The target is an outer membrane or secreted lipoprotein from Planctomycetota, or possibly one domain of it: MDRRELFGALTALGAVPVCGAVAEASTRADHGAKGEGPMSAPHFHFCGIHMAKNNPKLQFVTQHYCAAHTGGAEGDVFQCTLFDGVGKNAKLIGVEYLISDEAYRKLPDTEKKYWHAHTYEVLGGGLIAPGMSPEDEVKFMKVVIKTWGKAWHTWPDPSSPVPTGEPLLIWSLMGDGQADPKVVAQRDKEFKVETDKIREARIKEFGLDVPNVAPPKDMNTIGRQWTNEGKDEPKPKKN

The starting design is a 66-residue minibinder: MTDEERAEELLKKLEKSGVLTDSQIRTIKAMLKFLIKYGDRSLIKFFEKVVERYVKKLKKEKRRRR

Predicted complex (target, then binder):
Amino acid sequence: MDRRELFGALTALGAVPVCGAVAEASTRADHGAKGEGPMSAPHFHFCGIHMAKNNPKLQFVTQHYCAAHTGGAEGDVFQCTLFDGVGKNAKLIGVEYLISDEAYRKLPDTEKKYWHAHTYEVLGGGLIAPGMSPEDEVKFMKVVIKTWGKAWHTWPDPSSPVPTGEPLLIWSLMGDGQADPKVVAQRDKEFKVETDKIREARIKEFGLDVPNVAPPKDMNTIGRQWTNEGKDEPKPKKN
Amino acid sequence: MTDEERAEELLKKLEKSGVLTDSQIRTIKAMLKFLIKYGDRSLIKFFEKVVERYVKKLKKEKRRRR
């Protein structure tokens, strides 16, 4: 059944497995012998609650699989693929990039409208890192809280069998009362956490000394996309 | 030993291990640079453990296919 056992050999690589019991091996990832490509590298897993900027009641429990990258940007870019679940059949629903506060502050104002702050998302307990100890998670969240995210859901309604519709510009939760309690409860049940306890612990740990990475003053009126009325922002025609 | 020196030593070990592709090593290097610049030593050590577990998994898969 294992094709490597059939060859009586060392762990074989490079050769395309013949049809058989372990044919699931080398070609299922990226057509390469070792699963070459950006998806095969070590990454961090995060779970957050994403909110559509132009429809704040539309919220998603979103799984992030992220790695740092220097290849395309030559900078401090953390890049994530977004999924609607953690299983191998999860739908790829979007992308997110994270940059430092330093990098964000250098962006032109016309670009800043696409970037959301992570301040409340971390402090409010909405962002978690399943699989880290509580101590390691807090240390990592001290890094994440100082970053800005640019995210789109390119599969706007994951219950649809195909990803029809315009991409959703994604925003972070910005304050108490915004998170849908049903979405929070679903996330808490799935990962066996209590958002209220996480929030309490993070506010205590970060205190009032959390770096000021507040969004631009008019952020909620800049960068809205696909509103029916268009009164608050230009339509996203330049994407 | 600085965090940069420790990262360099880890990268040399990974290259010699023979279980990682050039692309995987480049991604690990990028992650270490990010954590050195924006994180701290404890977080770098956490990531080193993530890499060690990943390498152990790949070595296990090379020896046996299941």

All structures and effects on binding here are computed, not measured, and reflect a prediction model's assessment of the interface.

The starting binder has no reliable predicted placement on the target. How does predicted affinity change with p.Phe34Pro in its second helix and p.Tyr54Arg in its third? It falls, so the starting design remains the parent sequence. Placement is still uncertain, leaving no contacts to explain the loss, though proline may disrupt helix 2.

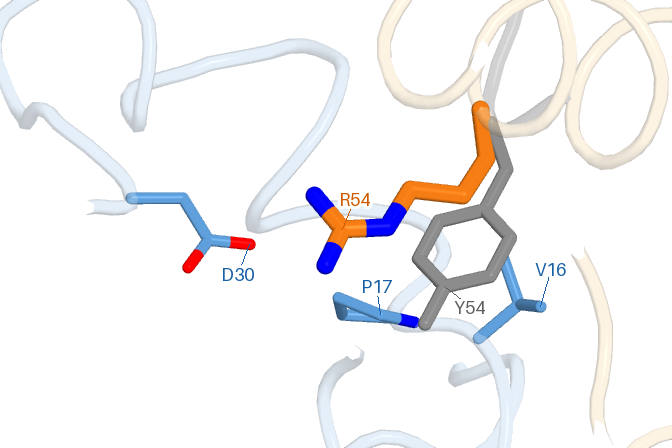
Mutation p.Tyr54Arg (old side chain gray, new orange) appears with target Val16, Pro17 and Asp30 (blue), the old binder overlaid on the new pose. The close-ups each come from a single predicted structure, whose polar contacts are dashed; only those that persist from model to model count as bonds in the text.

What do p.Gln24Asn and p.Phe34Lys, both in helix 2 and without established contacts, do to predicted affinity? They lower it and are dropped. This mutant also cannot be placed reliably, so the cause is unclear.

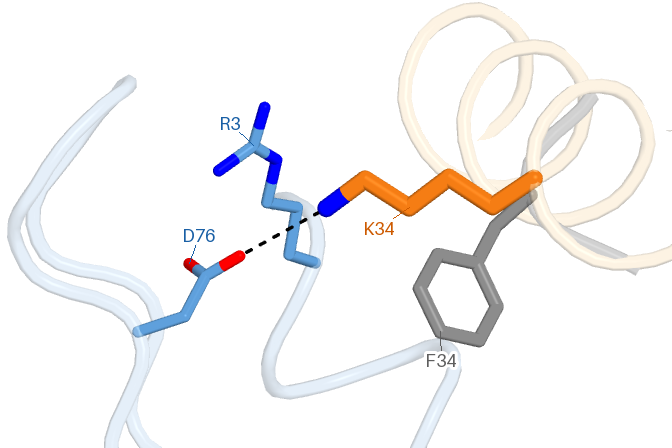
Mutation p.Phe34Lys appears with target Arg3 and Asp76, the old binder overlaid on the new pose.

With contacts still undefined, what happens to binding with p.Glu9Ala in helix 1 and p.Tyr54Phe in helix 3? It is predicted to go up, and this mutant becomes the parent sequence. Binder Phe54 rests against target Pro42, while Ala9 has no consistent partner. Removing the hydroxyl may suit the nonpolar proline ring, although alanine could also help by stabilizing its helix.

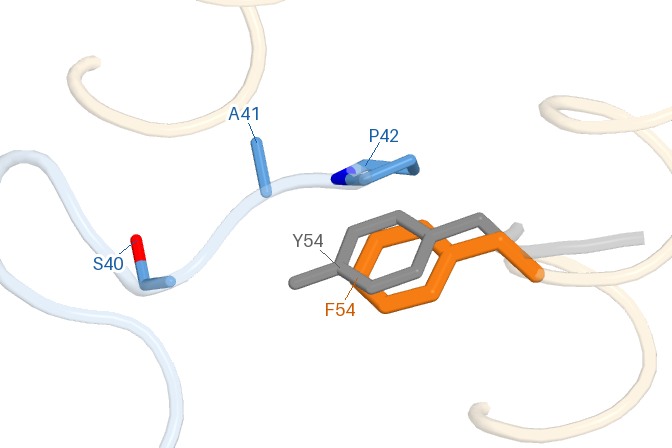
Mutation p.Tyr54Phe appears with target Ser40, Ala41 and Pro42.

In binder helix 3, Leu43 touches target Phe140, and Phe46 touches target Phe44, Met132 and Asp136. Is the p.Leu43Gln, p.Phe46Ile mutant worse at binding than the parent sequence? No, it is predicted to be far better, and both mutations are kept. Gln43 hydrogen-bonds to the backbone of target Lys139 and lies against Phe140 and Val143, while Ile46 meets target Met132, Asp136 and Phe140.

The binder shifts, giving up hydrogen bonds to target Gly35 and Gly37. Its Met31 reaches target Ala68, its Phe34 moves from Ala68 to Thr147, and its Leu35 reaches Phe140. Together, the mutations may let both helices seat better.

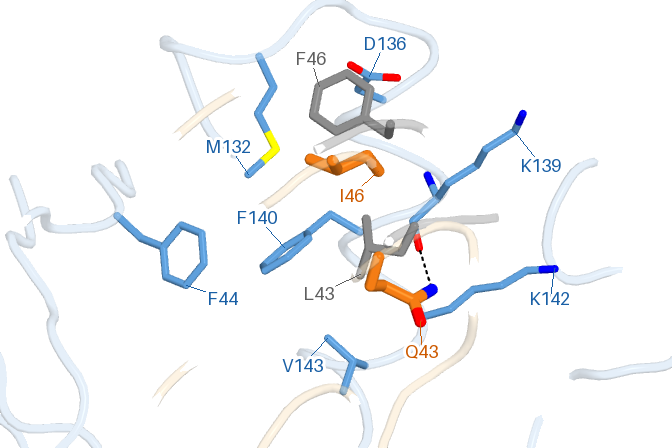
Mutations p.Phe46Ile and p.Leu43Gln appear with target Phe44, Met132, Asp136, Lys139, Phe140 and Val143.

Next to binder Ile46 and its Met132, Asp136 and Phe140 patch, binder Phe47 touches target Phe44. How does predicted affinity respond to p.Ile46Val with p.Phe47Arg? It falls sharply, and the parent sequence stays. Reliable docking is lost, plausibly because nonpolar bulk shrinks and a charge enters a hydrophobic patch.

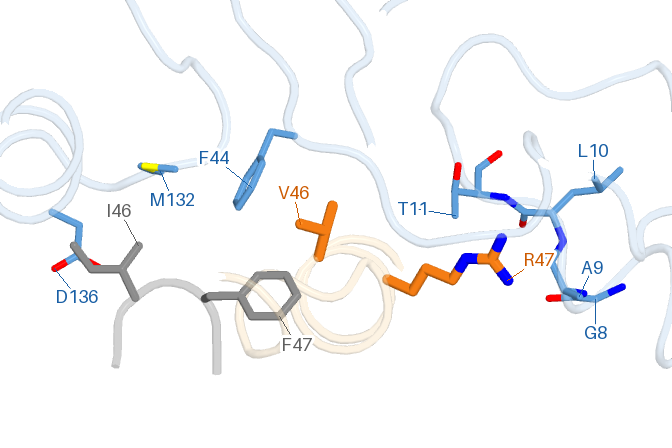
Mutations p.Phe47Arg and p.Ile46Val are overlaid on the earlier pose, with target Phe44, Met132 and Asp136.

Binder Tyr38, in helix 2, hydrogen-bonds to target Asp76, Ser100 and Glu102, while Arg65, near the binder's end, has no stable partner. What do p.Tyr38Phe and p.Arg65Ala do to modelled affinity? They lower it greatly and are discarded. The binder shifts, with Phe38 against target Ser100, Val143 and Lys146 and Ala65 unengaged. Losing the hydroxyl's hydrogen bonds is the likeliest cause, though it is not tested alone.

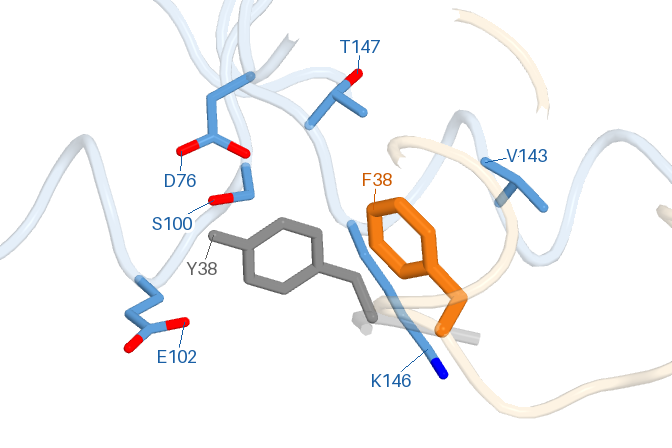
Mutation p.Tyr38Phe appears with target Asp76, Ser100, Glu102, Val143 and Lys146.

Gly39, in a binder loop, grazes target Val143, and binder Ile46 still meets target Met132, Asp136 and Phe140. What happens to binding with p.Gly39Arg and p.Ile46Leu? It is expected to drop steeply, so neither is kept. No dependable pose emerges. The loop may need glycine's flexibility, leucine may fit poorly, or both.

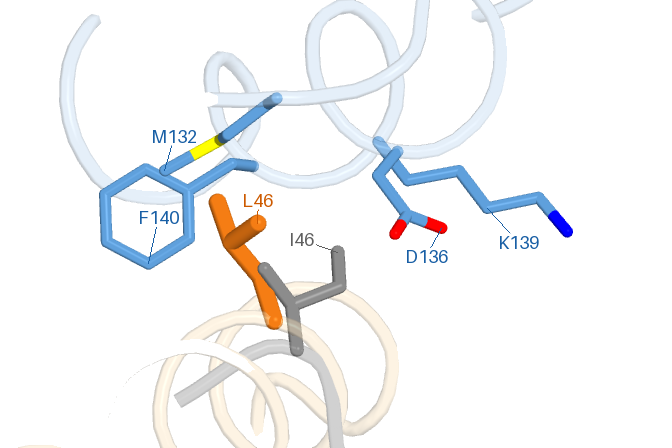
Mutation p.Ile46Leu is overlaid on the earlier pose, with target Met132, Asp136, Lys139 and Phe140.

Late in binder helix 3, Lys57 brushes target Leu10 and Glu61 has no lasting contact. Is the p.Lys57Arg, p.Glu61Lys mutant a weaker binder? No, it is predicted to be about equivalent, and the parent sequence stays. Neither new residue steadily engages the target, which may be why even a charge reversal is tolerated.

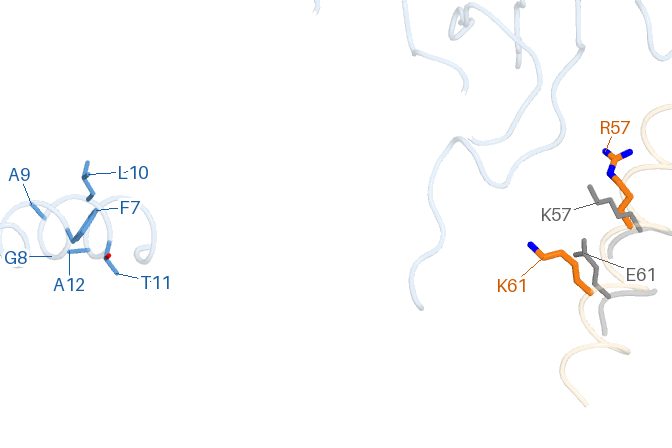
Mutations p.Lys57Arg and p.Glu61Lys appear with target Phe7 through Ala12.

Binder Gln43 bonds to the backbone of target Lys139 and touches Phe140 and Val143, while binder Arg63 is unengaged. What change in predicted affinity follows p.Gln43Val with p.Arg63Lys? It holds roughly steady, and neither is adopted. Val43 keeps the packing without the hydrogen bond, Lys63 stays free, and binder Phe34 shifts from target Thr147 to Val143. That hydrogen bond therefore seems dispensable.

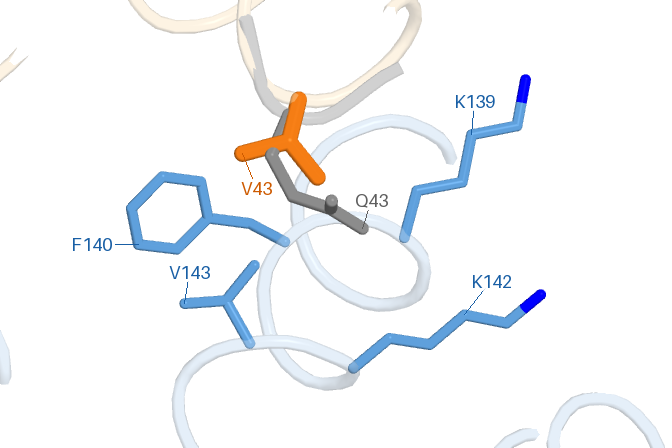
Mutation p.Gln43Val appears with target Lys139, Phe140, Lys142 and Val143.

What does p.Ile46Leu, facing target Met132, Asp136 and Phe140, do to computed affinity when paired with p.Glu61Lys, outside the interface? The pair lowers it greatly and is dropped. The mutant has no trustworthy placement. Because Lys61 is tolerated alongside Arg57, leucine is the probable cause, suggesting that branching matters here even at equal size.

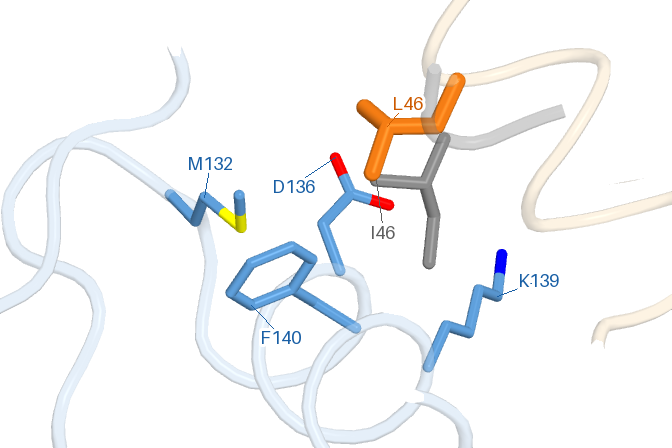
Mutation p.Ile46Leu appears with target Met132, Asp136, Lys139 and Phe140.

In binder helix 3, Lys49 forms a salt bridge with target Asp136, and Phe54 covers target Ala41 and Pro42. What happens to binding with p.Lys49Asn and p.Phe54Val? It is predicted to weaken greatly, and the parent sequence stands. Docking becomes uncertain, perhaps because a charge pair and a broad ring contact are removed together.

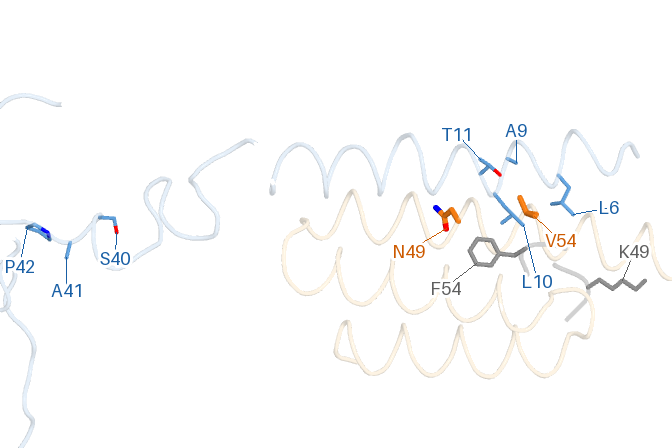
Mutations p.Phe54Val and p.Lys49Asn appear with target residues including Ser40, Ala41 and Pro42.

Binder Tyr38 bonds to target Asp76, Ser100 and Glu102, while Val50 in helix 3 only skims target Phe44. Does the p.Tyr38His, p.Val50His mutant bind worse than the parent sequence? No, it is predicted to bind better, and it becomes the new parent sequence. His38 keeps a hydrogen bond to target Asp76, touches Ser100 and bonds through its own backbone to Lys146. His50 lies against target Phe44 and bonds to the backbone of His43.

As the pose adjusts, binder Met31 moves from target Ala68 to Phe140, and binder Phe34 and Leu35 release target Thr147 and Phe140. Histidine's mix of ring packing and hydrogen bonding may suit both sites, but the contributions cannot be separated.

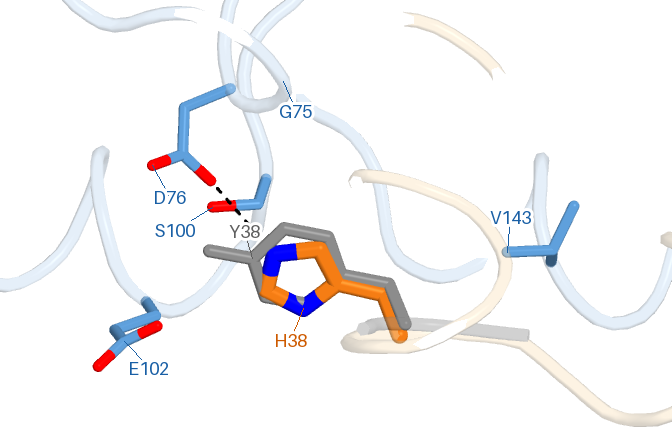
Mutation p.Tyr38His appears with target Gly75, Asp76, Ser100, Glu102 and Val143.

Binder Arg26 in helix 2 touches target Thr70, and Ser42 in helix 3 grazes target Lys139. How does predicted affinity change with p.Arg26Ala and p.Ser42Glu? It stays about level, and neither is retained. Ala26 still touches Thr70, while Glu42 forms salt bridges with target Lys139 and Lys142. Repulsion from nearby target Glu205 may offset that gain.

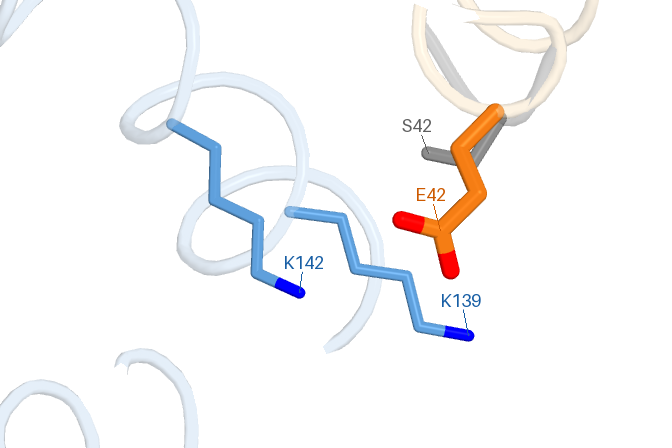
Mutation p.Ser42Glu appears with target Lys139 and Lys142.

Binder Ala30 in helix 2 lightly contacts target Ala68, His69, Thr70, Glu74 and Gly75, and binder Gly39 grazes target Val143. What do p.Ala30Ile and p.Gly39Ala do to predicted affinity? They lower it sharply and are discarded. Ile30 presses against target Ala68, Thr70 and Gly75, and Ala39 still grazes Val143. Binder His38 loses its bond to target Lys146, and binder Leu35 replaces Met31 on target Phe140. Added bulk at either site may disturb the seating of helix 2.

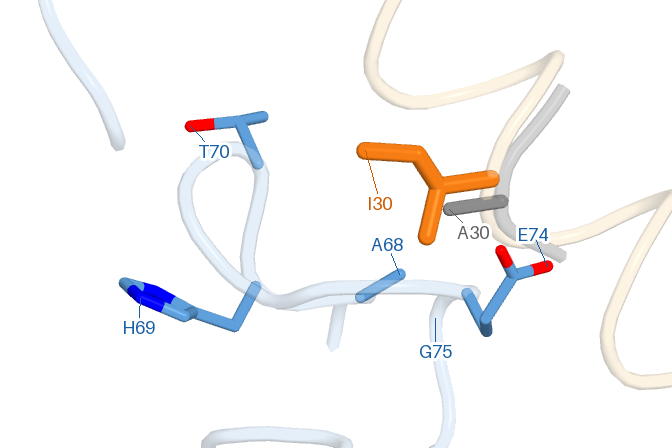
Mutation p.Ala30Ile appears with target Ala68, His69, Thr70, Glu74 and Gly75.

Binder Lys37 in helix 2 forms a salt bridge with target Glu102, and Arg53 in helix 3 brushes target Gly131. What happens to binding with p.Lys37Tyr and p.Arg53Tyr? It is expected to fall steeply, so the parent sequence stays. Placement becomes unreliable, possibly because tyrosine cannot replace the charge pair.

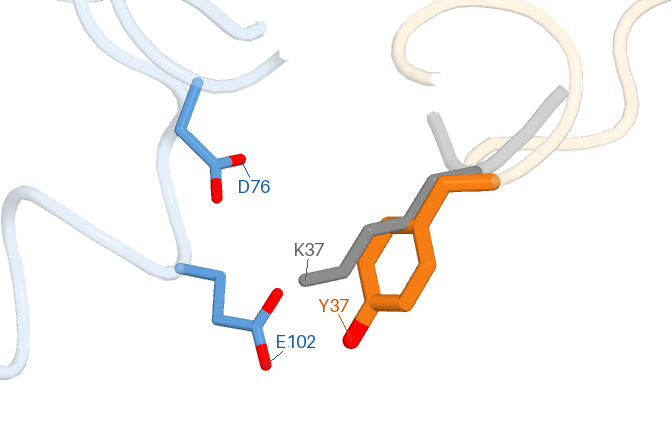
Mutation p.Lys37Tyr is overlaid on the earlier pose, with target Asp76 and Glu102.

Binder Lys33 in helix 2 lies against target Glu74, and binder Phe54 covers target Ala41 and Pro42. Is the p.Lys33Ser, p.Phe54Asn mutant worse at binding? Yes, it is predicted to be far worse and is dropped. In a shifted pose, Ser33 scarcely reaches Glu74 and Asn54 only grazes target Thr11. The smaller polar side chains probably sacrifice useful packing.

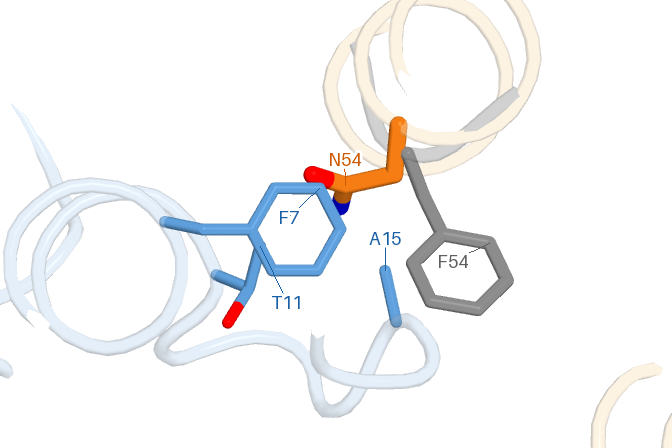
Mutation p.Phe54Asn appears with target Phe7, Thr11 and Ala15, the old binder overlaid on the new pose.

Binder Gln43 and His50 bond to the target backbone at Lys139 and His43, respectively, and between them touch target Phe140, Val143 and Phe44. How does predicted affinity respond to p.Gln43Arg with p.His50Tyr? It falls greatly, and neither is kept. No clear pose remains to explain why, but the larger side chains may crowd the interface.

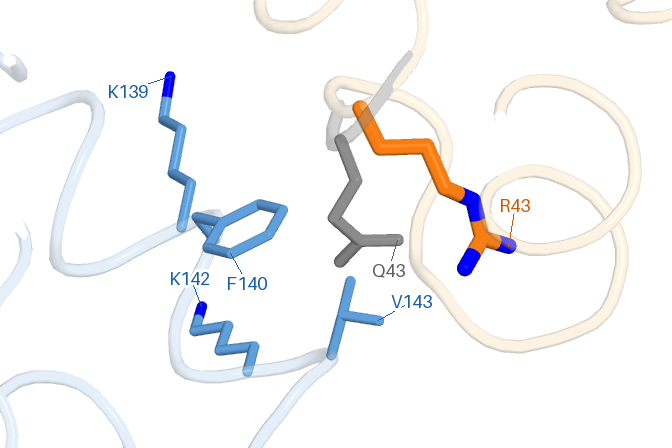
Mutation p.Gln43Arg appears with target Lys139, Phe140, Lys142 and Val143.

The best design, predicted to bind far better than the start and with a confidently modelled interface, carries p.Glu9Ala, p.Tyr38His, p.Leu43Gln, p.Phe46Ile, p.Val50His and p.Tyr54Phe: MTDEERAEALLKKLEKSGVLTDSQIRTIKAMLKFLIKHGDRSQIKIFEKHVERFVKKLKKEKRRRR

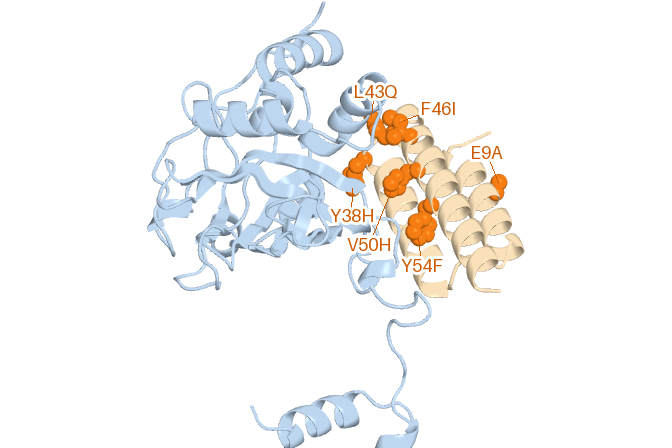
The final complex shows the target in pale blue, the binder in pale orange and the mutated side chains as orange spheres.

The predictions favor a binder whose second and third helices cover target Phe44, Phe78, Met132, Phe140 and Val143 with nonpolar side chains: Met31, Phe34, Leu35, Phe47 and, with a marked preference for its shape, Ile46. They also favor binder Phe54 over target Ala41 and Pro42, while binder position 43 accepts glutamine or valine.

Around this core, they favor a hydrogen-bonding ring at binder position 38 facing target Asp76, histidine at 50 reaching the target backbone, and lysines at 37 and 49 opposite target Glu102 and Asp136. Because the mutations come in pairs, individual warnings are tentative, but the predictions argue against leucine or valine at 46, a charge at 47, phenylalanine at 38, small residues at 54, and added bulk at 30 and 39 or beyond that of Gln43 and His50.